Side-chain changes in a minibinder against a Fido domain-containing protein

The target was a Fido domain-containing protein from Chloroflexota, possibly a single domain of it: MEDPGKEIVYPTIEQICEVNRRMIEEFGGLFIPPNNLLNLDALEYVLDAIQFSLYRITIYPTLKEKAAALAHHIISRHVFNDGNKRTATHIAWEFLRANGIGVFLDESIVELTVAVAKKEATQEDLLQWLHQHQTS

The starting design was a minibinder of 76 residues: EFREAIREIAREVVANSPNSPELEARVDEAVEVAKDAENEEEFASQFLKYFVDHSGGEGSREILRELFERIERLLQ

Predicted complex (target, then binder):
Amino acid sequence: MEDPGKEIVYPTIEQICEVNRRMIEEFGGLFIPPNNLLNLDALEYVLDAIQFSLYRITIYPTLKEKAAALAHHIISRHVFNDGNKRTATHIAWEFLRANGIGVFLDESIVELTVAVAKKEATQEDLLQWLHQHQTS
Amino acid sequence: EFREAIREIAREVVANSPNSPELEARVDEAVEVAKDAENEEEFASQFLKYFVDHSGGEGSREILRELFERIERLLQ
């Protein structure tokens, strides 16, 4: 089966919140009910942005670019009260896996996402990391 | 011209937002970032990417949808 179709599977707000809950339960941190959201508007915005395309224009043309934008926004816009770095990492991984792209997570993502939170690394740095860690 | 039309459209779209001054700044920055684009489609792409990447805290889904729709019509 060469091309299963062009429809991309995107995470929902509820799925992203559940990942955050798991990250807090497993690794600790602040959780404020009902779903630990600090900035829902930023999350809705990036989810819409990665799904928009014009006939001739797609600002995030690849799955990895969409994943990098999603992860970068979760961290840099402080979407959750806590666990943003881990949530962003796992959401990017799950999004890519759901769409047929495997990525190997190693400890280097921890340092990179810390750098993103400190504004010392960029969305492009996340994209390059995903490219370098793509398995098949 | 086309590039000025995008700037005018974007300023009209953001003008109704309570965050209009911040969003207007993002529009001006996006124009500057995209100014050396080789053609109209590349200008629109660079403009929109910059705007989206830098307006997530001040922007809204409605502004995003309207901006994309109007720029698409302009490219036709």
């Amino acid at each position: 089966m060469e091309d299963p179709g062009k429809e991309i599977v995107y995470p929902t707000i509820e799925q992203i919140c559940e990942v955050n809950r798991r990250m807090i339960e497993e690794f600790g941190g602040l959780f404020i009910p009902p779903n630990n959201l600090l900035n829902l508007d930023a999350l809705e915005y990036v989810l819409d942005a990665i799904q928009f395309s014009l006939y001739r224009i797609t600002i995030y043309p690849t799955l990895k670019e969409k994943a990098a934008a999603l992860a970068h926004h979760i961290i840099s816009r402080h979407v959750f009260n806590d666990g943003n770095k881990r949530t962003a990492t796992h959401i990017a991984w799950e999004f890519l896996r759901a769409n047929g792209i495997g990525v190997f997570l190693d400890e280097s993502i921890v340092e990179l996402t810390v750098a993103v939170a400190k504004k010392e690394a960029t969305q492009e740095d996340l994209l390059q990391w995903l490219h370098q860690h793509q398995t098949s | 011209e086309f590039r000025e039309a995008i700037r005018e459209i974007a300023r009209e779209v953001v003008a109704n937002s309570p965050n209009s001054p911040e969003l207007e700044a993002r529009v001006d920055e996006a124009v500057e970032v995209a100014k050396d684009a080789e053609n109209e489609e590349e200008f629109a792409s660079q403009f929109l990417k910059y705007f989206v990447d830098h307006s997530g805290g001040e922007g809204s889904r409605e502004i995003l949808r309207e901006l994309f729709e109007r720029i698409e019509r302009l490219l036709q």

The site had an acidic side and a largely hydrophobic side. A target helix displayed Asp41, Glu44 and Asp48 beside Tyr45 and Ala49, and the following loop presented Phe52, Leu54, Ile57, Ile59 and Tyr60, along with a charged Arg56. Target His73, Arg77 and Gln123 completed the surface, which the binder met mainly with its third and fourth helices.

All structures and outcomes here are computed predictions, not laboratory measurements. Each round altered the best binder so far, called the working design, and its changes were carried forward only if the variant outperformed that design.

Round 1 combined Asp53→Val, Ser60→Tyr and Phe68→Gln, and predicted binding was far weaker. Binder Asp53 had hydrogen-bonded to target Tyr60, while binder Phe68 had rested among target Phe52, Leu54 and Ile59. Losing a hydrogen bond and placing an amide in a hydrophobic patch were both plausible costs, but the variant could not be placed reliably on the target.

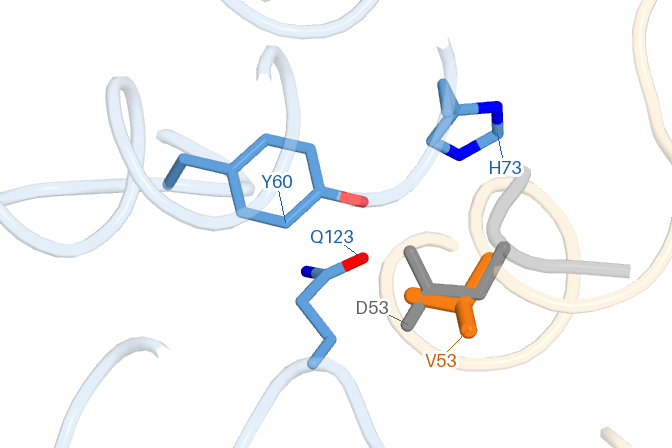
Asp53→Val near target Tyr60, His73 and Gln123, with the old side chain in gray, the new one in orange and target residues in blue. Dashes in these pictures mark polar contacts in a single prediction; the discussion ignores those that don't recur across predictions.

Round 2 made Arg61→Ser and Phe68→Leu, a predicted gain that became the working design. In helix 4, binder Arg61 had formed salt bridges with target Glu44 and Asp48. The serine lay against target Glu44 and Tyr45 and hydrogen-bonded to target Asp41 through both side chain and backbone. Binder Leu68 retained only target Phe52, while binder Ser45 gained a hydrogen bond to the backbone of target Thr58. A small donor may suit this acidic patch, though neither change was tested alone.

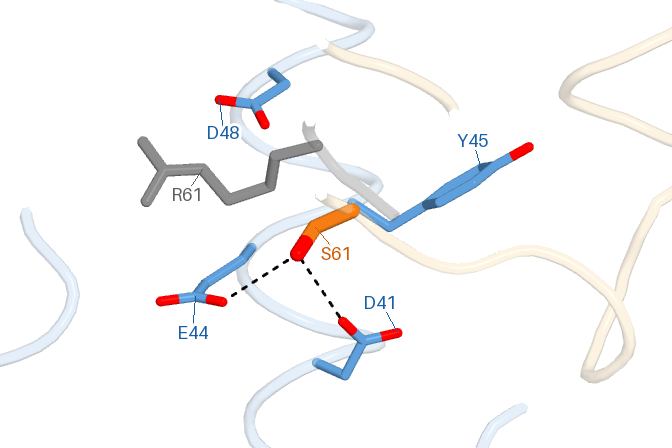
Arg61→Ser beside target Asp41, Glu44, Tyr45 and Asp48.

Round 3 tried Arg65→Lys and Glu72→Lys, which left predicted binding essentially unchanged and were not kept. Binder Arg65 by now formed a salt bridge with target Asp48, and lysine kept the contact without the bridge. Farther along helix 4, Lys72 touched target Phe52 as well as Leu54. The effects may have been small, or may have cancelled.

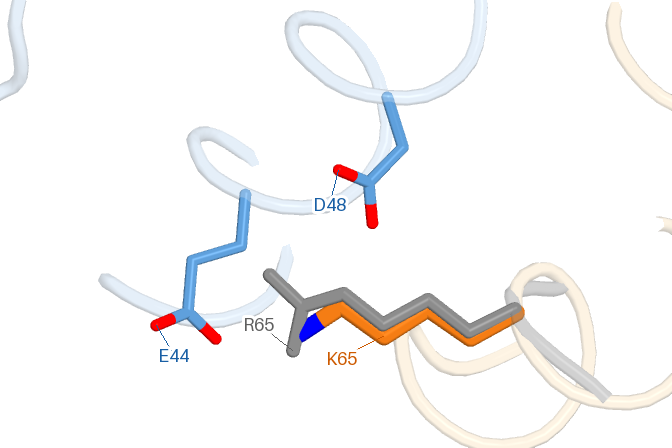
Arg65→Lys beside target Glu44 and Asp48.

Round 4 introduced Glu41→Asp, Phe51→Tyr and Leu68→Gly, and the variant underperformed in silico. The new aspartate in helix 3 made a salt bridge with target Arg56 but no longer reached target Ile57. Either ring at binder position 51 only grazed target Tyr45. Glycine gave up most of the contact with target Phe52 and, as a poor helix former, may also have loosened helix 4.

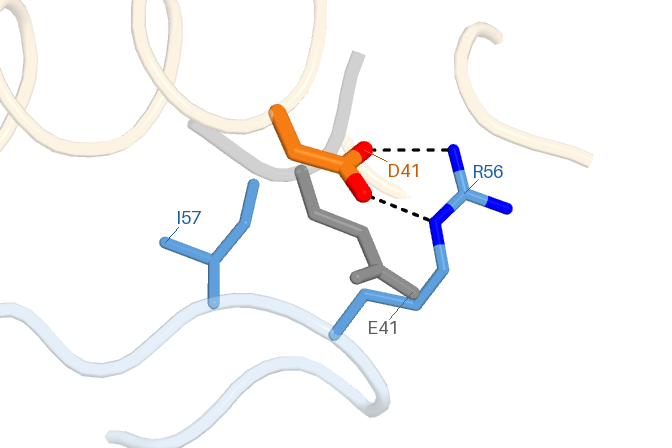
Binder Glu41→Asp near target Arg56 and Ile57.

Round 5 paired Asp36→Asn with Leu68→Phe and produced a large predicted loss. Binder position 36, in a loop, had no lasting contact with the target in either form. Phenylalanine reached target Ile59 in addition to Phe52, but binder Ala44 left target Ile57, and binder Ser45 lost its bond to target Thr58. This mixed exchange did not clearly explain so large a loss.

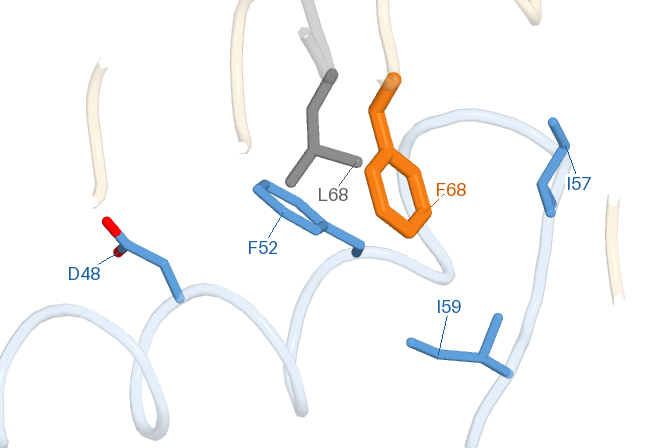
Leu68→Phe with target Asp48, Phe52, Ile57 and Ile59.

Round 6 made Glu41→Ala and Ser60→Met; predicted binding improved, and both entered the working design. Binder Ala41 still touched target Arg56. Where binder Ser60 had only skimmed the surface, methionine lay against target Tyr45, and the backbones of binder Gly59 and Met60 now hydrogen-bonded to target Asp41. The first turn of a helix has free amide groups that suit a carboxylate, so the start of helix 4 may have become better anchored.

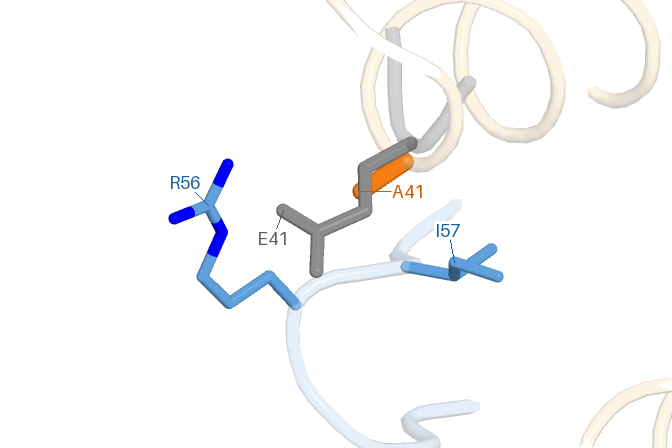
Glu41→Ala near target Arg56 and Ile57.

Round 7 tested Ser55→Asp and Leu68→Ala, which together were predicted to be very harmful. Binder Ser55, in the loop before helix 4, had made a backbone hydrogen bond with target Arg77, and aspartate did not keep it. Binder Ala68 still met target Phe52. The backbone bonds from binder residues 59 to 61 to target Asp41 also disappeared, suggesting a disturbance that spread along the loop.

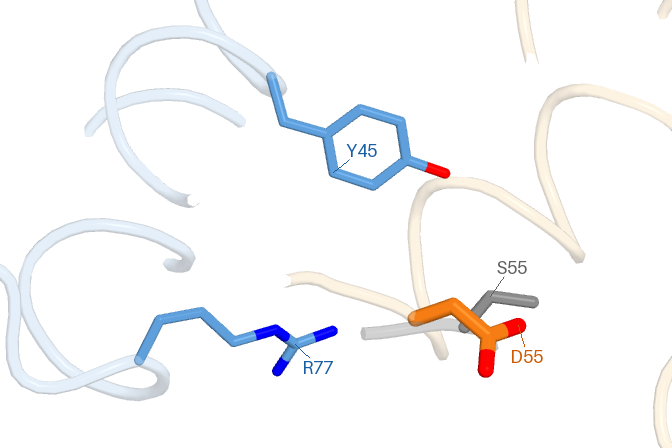
Ser55→Asp with target Tyr45 and Arg77.

Round 8 combined Val52→Ala and Leu75→Phe, and predicted binding was sharply reduced. From helix 3, binder Val52 had touched target Tyr45, Ala49, Ile59 and Tyr60. Alanine retained only the Tyr60 contact and made a backbone bond to Tyr45, probably leaving the hollow underfilled. Near the end of helix 4, phenylalanine traded target Leu54 and Tyr55 for Arg56 while staying against Ile57.

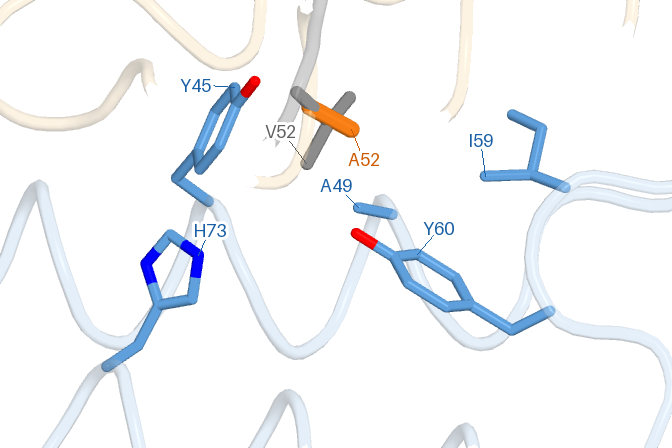
Val52→Ala among target Tyr45, Ala49, Ile59, Tyr60 and His73.

Round 9 introduced Val52→Ile, Glu58→Arg and Arg65→Val, and the variant underperformed badly in silico. Isoleucine preserved the valine's contacts, and binder Arg58 stayed at the fringe of target Asp41 despite their opposite charges. Binder Val65 could not replace the salt bridge to target Asp48. That loss may have contributed, as may the loss of backbone bonds from binder Gly59 and Met60 to target Asp41.

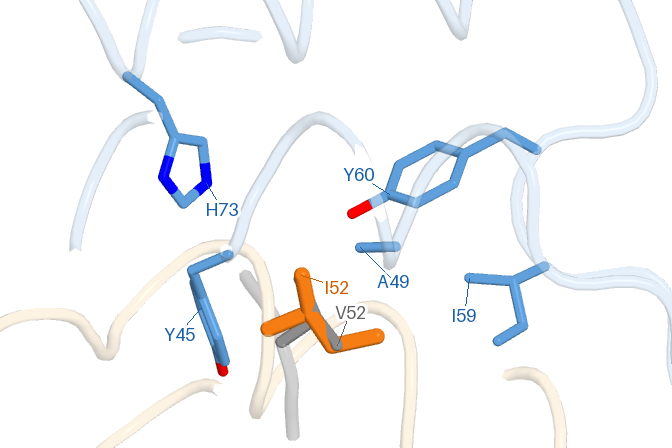
Val52→Ile among target Tyr45, Ala49, Ile59, Tyr60 and His73.

Round 10 tried Glu58→Arg, Ser61→Lys and Leu68→Tyr, with much weaker predicted binding. Binder Arg58 again made little contact, but binder Lys61 formed a salt bridge with target Glu44, and the tyrosine spread across target Phe52, Leu54 and Ile59. Meanwhile, binder residues 59 to 61 lost their hydrogen bonds to target Asp41. Complementary charge was apparently no substitute for that close fit.

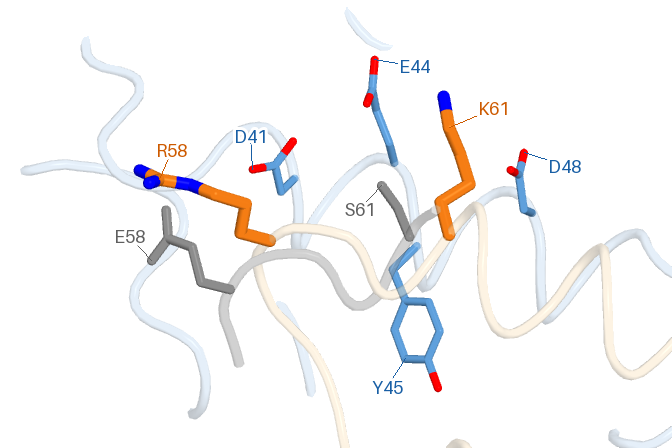
Ser61→Lys and Glu58→Arg beside target Asp41, Glu44, Tyr45 and Asp48.

Round 11 paired Val52→Ile with Leu68→Met, and the predicted loss was large. Isoleucine kept target Tyr45, Ala49 and Ile59 but lost Tyr60, while methionine met target Phe52 as leucine had. Such modest differences in contact did not account for the outcome.

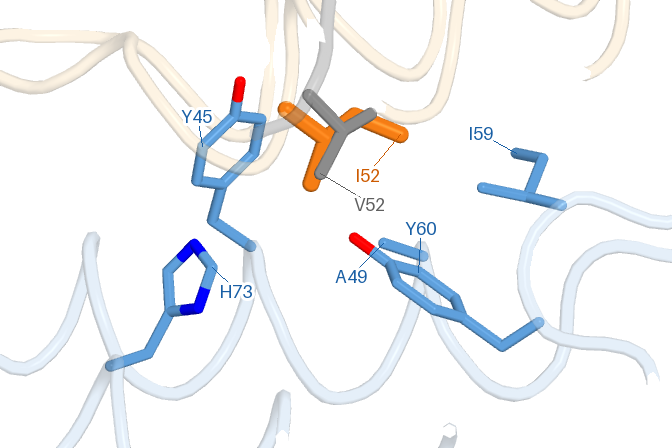
Val52→Ile with target Tyr45, Ala49, Ile59, Tyr60 and His73.

Round 12 made Asp53→Glu, Gly59→Ala and Leu68→Phe, and the variant outperformed the working design in silico and replaced it. Binder Glu53 kept the hydrogen bonds to target Tyr60 and Gln123, and its longer side chain also leaned on that tyrosine. Binder Ala59 gave up a backbone bond to target Asp41, while binder Ser61 gained a hydrogen bond to target Glu44. Binder Phe68 touched target Asp48, Phe52 and Ile59. The same Leu68→Phe change had accompanied a large predicted loss in round 5, so either its value depended on context or its companions decided the outcomes.

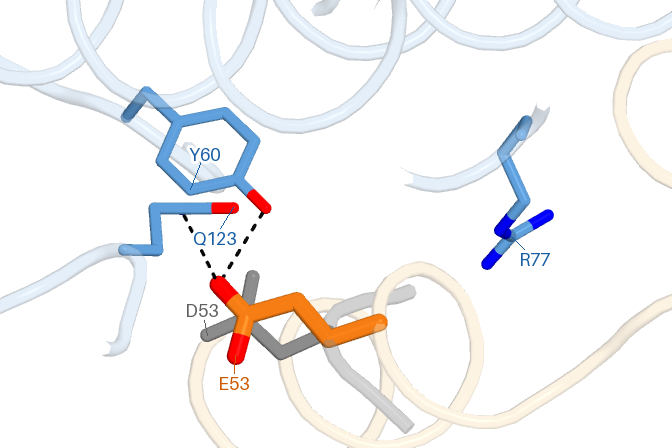
Asp53→Glu near target Tyr60, Arg77 and Gln123.

Round 13 tested Lys49→Ala and Arg65→Glu, which greatly reduced predicted binding. The long side chain of binder Lys49 had stretched from helix 3 across target Ile59 and Tyr60, which alanine scarcely reached. Binder Glu65 put a negative charge beside target Asp48, probably turning attraction into repulsion. Binder Glu53 also lost its hydrogen bonds.

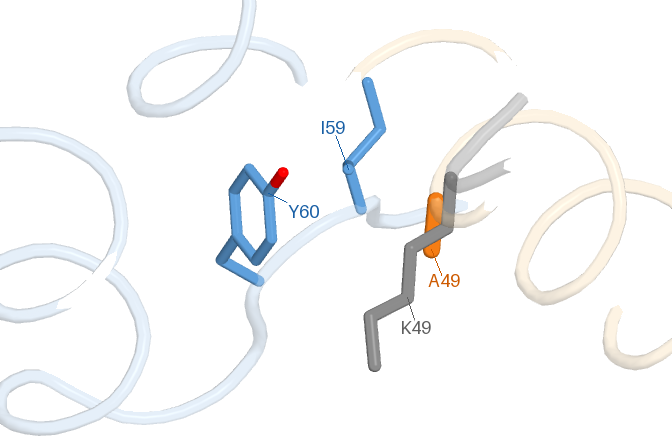
Lys49→Ala beside target Ile59 and Tyr60.

Round 14 combined Ser61→Tyr and Glu72→Trp, and predicted binding was weaker. Binder Tyr61 kept the backbone bond to target Asp41 but lacked the serine's side-chain bonds to target Asp41 and Glu44, a likely cost. For all its bulk, tryptophan touched only target Leu54, as glutamate had.

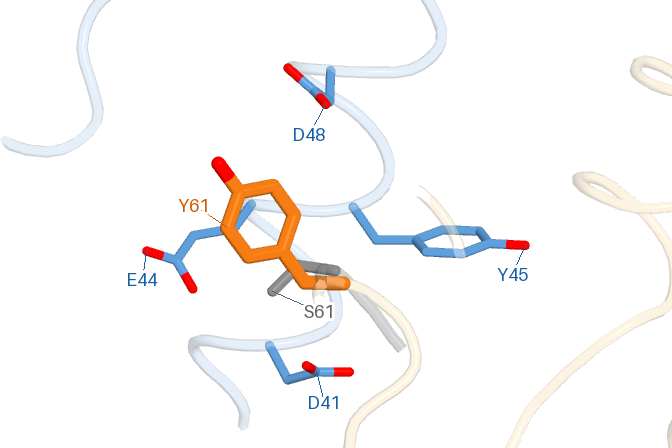
Ser61→Tyr beside target Asp41, Glu44, Tyr45 and Asp48.

Round 15 introduced Ala44→Ser, Ser45→Asn and Leu48→Ile, a set predicted to be strongly harmful. Binder Ser44 largely withdrew from target Ile57, although Asn45 kept the bond to target Thr58 and Ile48 still met target Phe52 and Ile59. Binder Phe68 lost contact with target Asp48 and Ile59. Each new residue favors a helix less than the one it replaced, so helix 3 may have suffered.

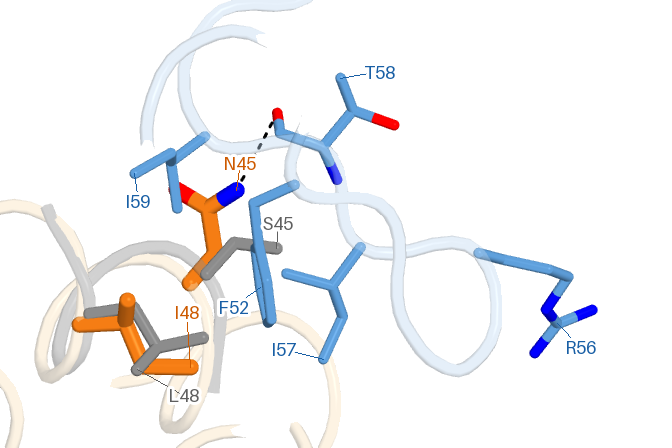
Ser45→Asn and Leu48→Ile with target Phe52, Arg56, Ile57, Thr58 and Ile59.

Round 16 tried Leu48→Phe, Met60→Glu and Leu64→Lys, and the variant underperformed severely in silico. No dependable model of the complex emerged, leaving only the old contacts as a guide. Binder Leu48 had covered target Phe52 and Ile59, Met60 had lain against target Tyr45, and Leu64 had touched target Tyr45 and Ala49. Charges would probably sit poorly in the latter two places, especially a glutamate near target Asp41.

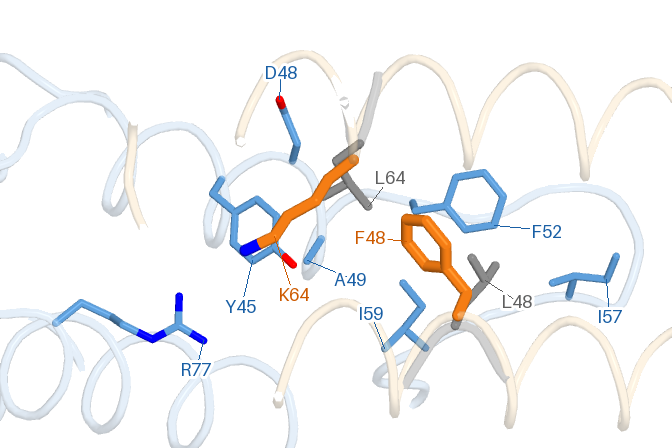
Leu64→Lys and Leu48→Phe, overlaid on the working design's pose, with target Tyr45, Asp48, Ala49, Phe52 and Ile59.

Round 17 made Phe51→Val, Glu53→Lys and Met60→Gln, giving a steep predicted loss. Binder Lys53 lay against target Ile59 and Tyr60 without the glutamate's hydrogen bonds. Binder Gln60 lost the backbone bond to target Asp41 and most of its contact with target Tyr45. Binder position 51 remained marginal to the interface. The whole binder shifted on the target, so the cause was hard to localize.

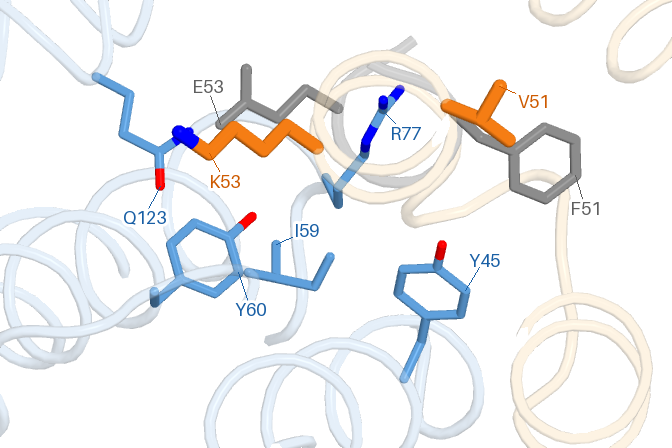
Glu53→Lys and Phe51→Val near target Tyr45, Ile59, Tyr60, Arg77 and Gln123.

Round 18 paired Leu48→Phe with Ser61→Pro, and predicted binding was far weaker. Phenylalanine met target Phe52 and Ile59 as leucine had. Proline still touched target Asp41 and Glu44 but, with neither a hydroxyl nor a backbone amide hydrogen, could donate no hydrogen bond to them. Binder Met60 lost its bond to target Asp41 too, which again pointed to the start of helix 4.

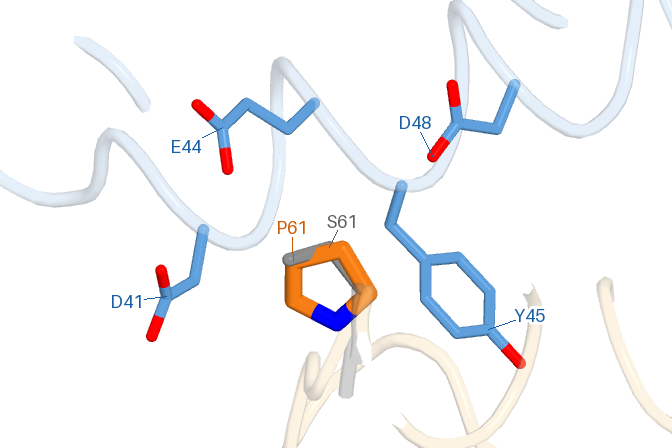
Ser61→Pro beside target Asp41, Glu44, Tyr45 and Asp48.

Round 19 tested Ala41→Val and Ser45→Asp, and predicted binding was greatly reduced. Valine made only glancing contact with target Arg56, and aspartate lost the serine's bond to the backbone of target Thr58. Binder Ala44, Leu48 and Lys49 also shed contacts, suggesting that helix 3 sat less closely against the target loop.

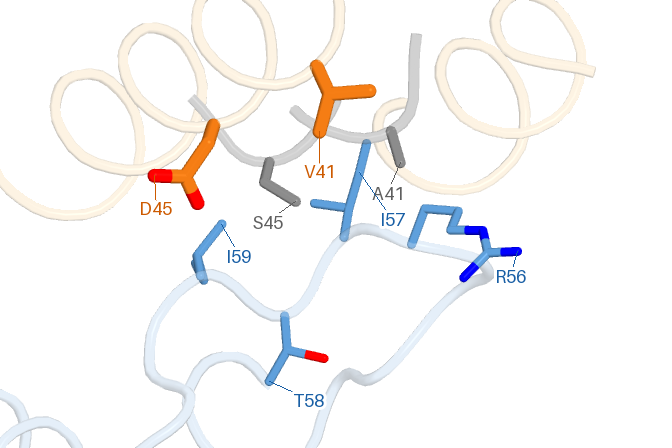
Ser45→Asp and Ala41→Val with target Arg56, Ile57, Thr58 and Ile59.

The best design overall was the working design from round 12: EFREAIREIAREVVANSPNSPELEARVDEAVEVAKDAENEAEFASQFLKYFVEHSGGEAMSEILRELFERIERLLQ

It carried Glu41→Ala, Asp53→Glu, Gly59→Ala, Ser60→Met and Arg61→Ser, with position 68 back at its original phenylalanine. Its predicted binding was far stronger than that of the start, and its interface was modelled with confidence.

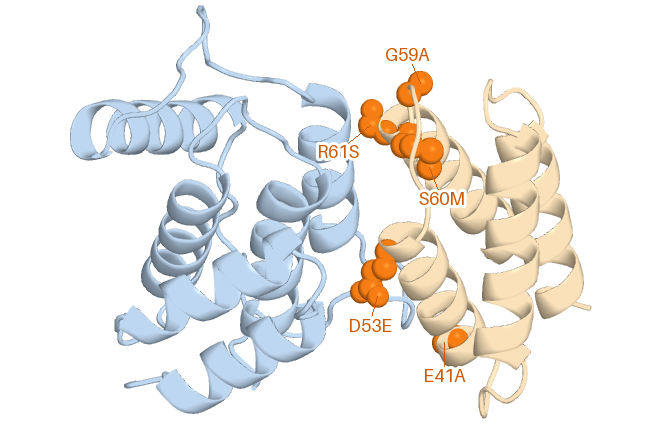
The whole final complex, with the target in pale blue, the binder in pale orange and the side chains that differ from the start as orange spheres.

Because changes always came in groups, the preferences at single positions remain inferences. On the target's acidic side, the predictions favored a helix whose first turn hydrogen-bonded to target Asp41, with a small donor, serine, at binder position 61. They favored nonpolar binder Met60 and Leu64 against target Tyr45, and a positive side chain at binder position 65 opposite target Asp48.

Along helix 3 of the binder, the predictions favored small residues at 41 and 44, serine at 45 for the backbone of target Thr58, and leucine at 48 and a long lysine at 49 over target Ile59. Valine suited binder position 52, where variants with either alanine or isoleucine fared much worse, and an acid at 53 supplied hydrogen bonds to target Tyr60 and Gln123. Binder Ser55 held target Arg77 through a backbone bond. The target's hydrophobic loop was best served by phenylalanine or leucine at binder position 68, depending on context, with binder Leu75 beyond it.

The predictions argued against proline or bulky residues at binder position 61, charges at 60 and 64, acids at 45, 55 and 65, and very small or polar residues at 68. An added salt bridge or a larger side chain did not by itself signal a predicted gain, particularly when the hydrogen bonds to target Asp41 or Thr58 were lost along the way.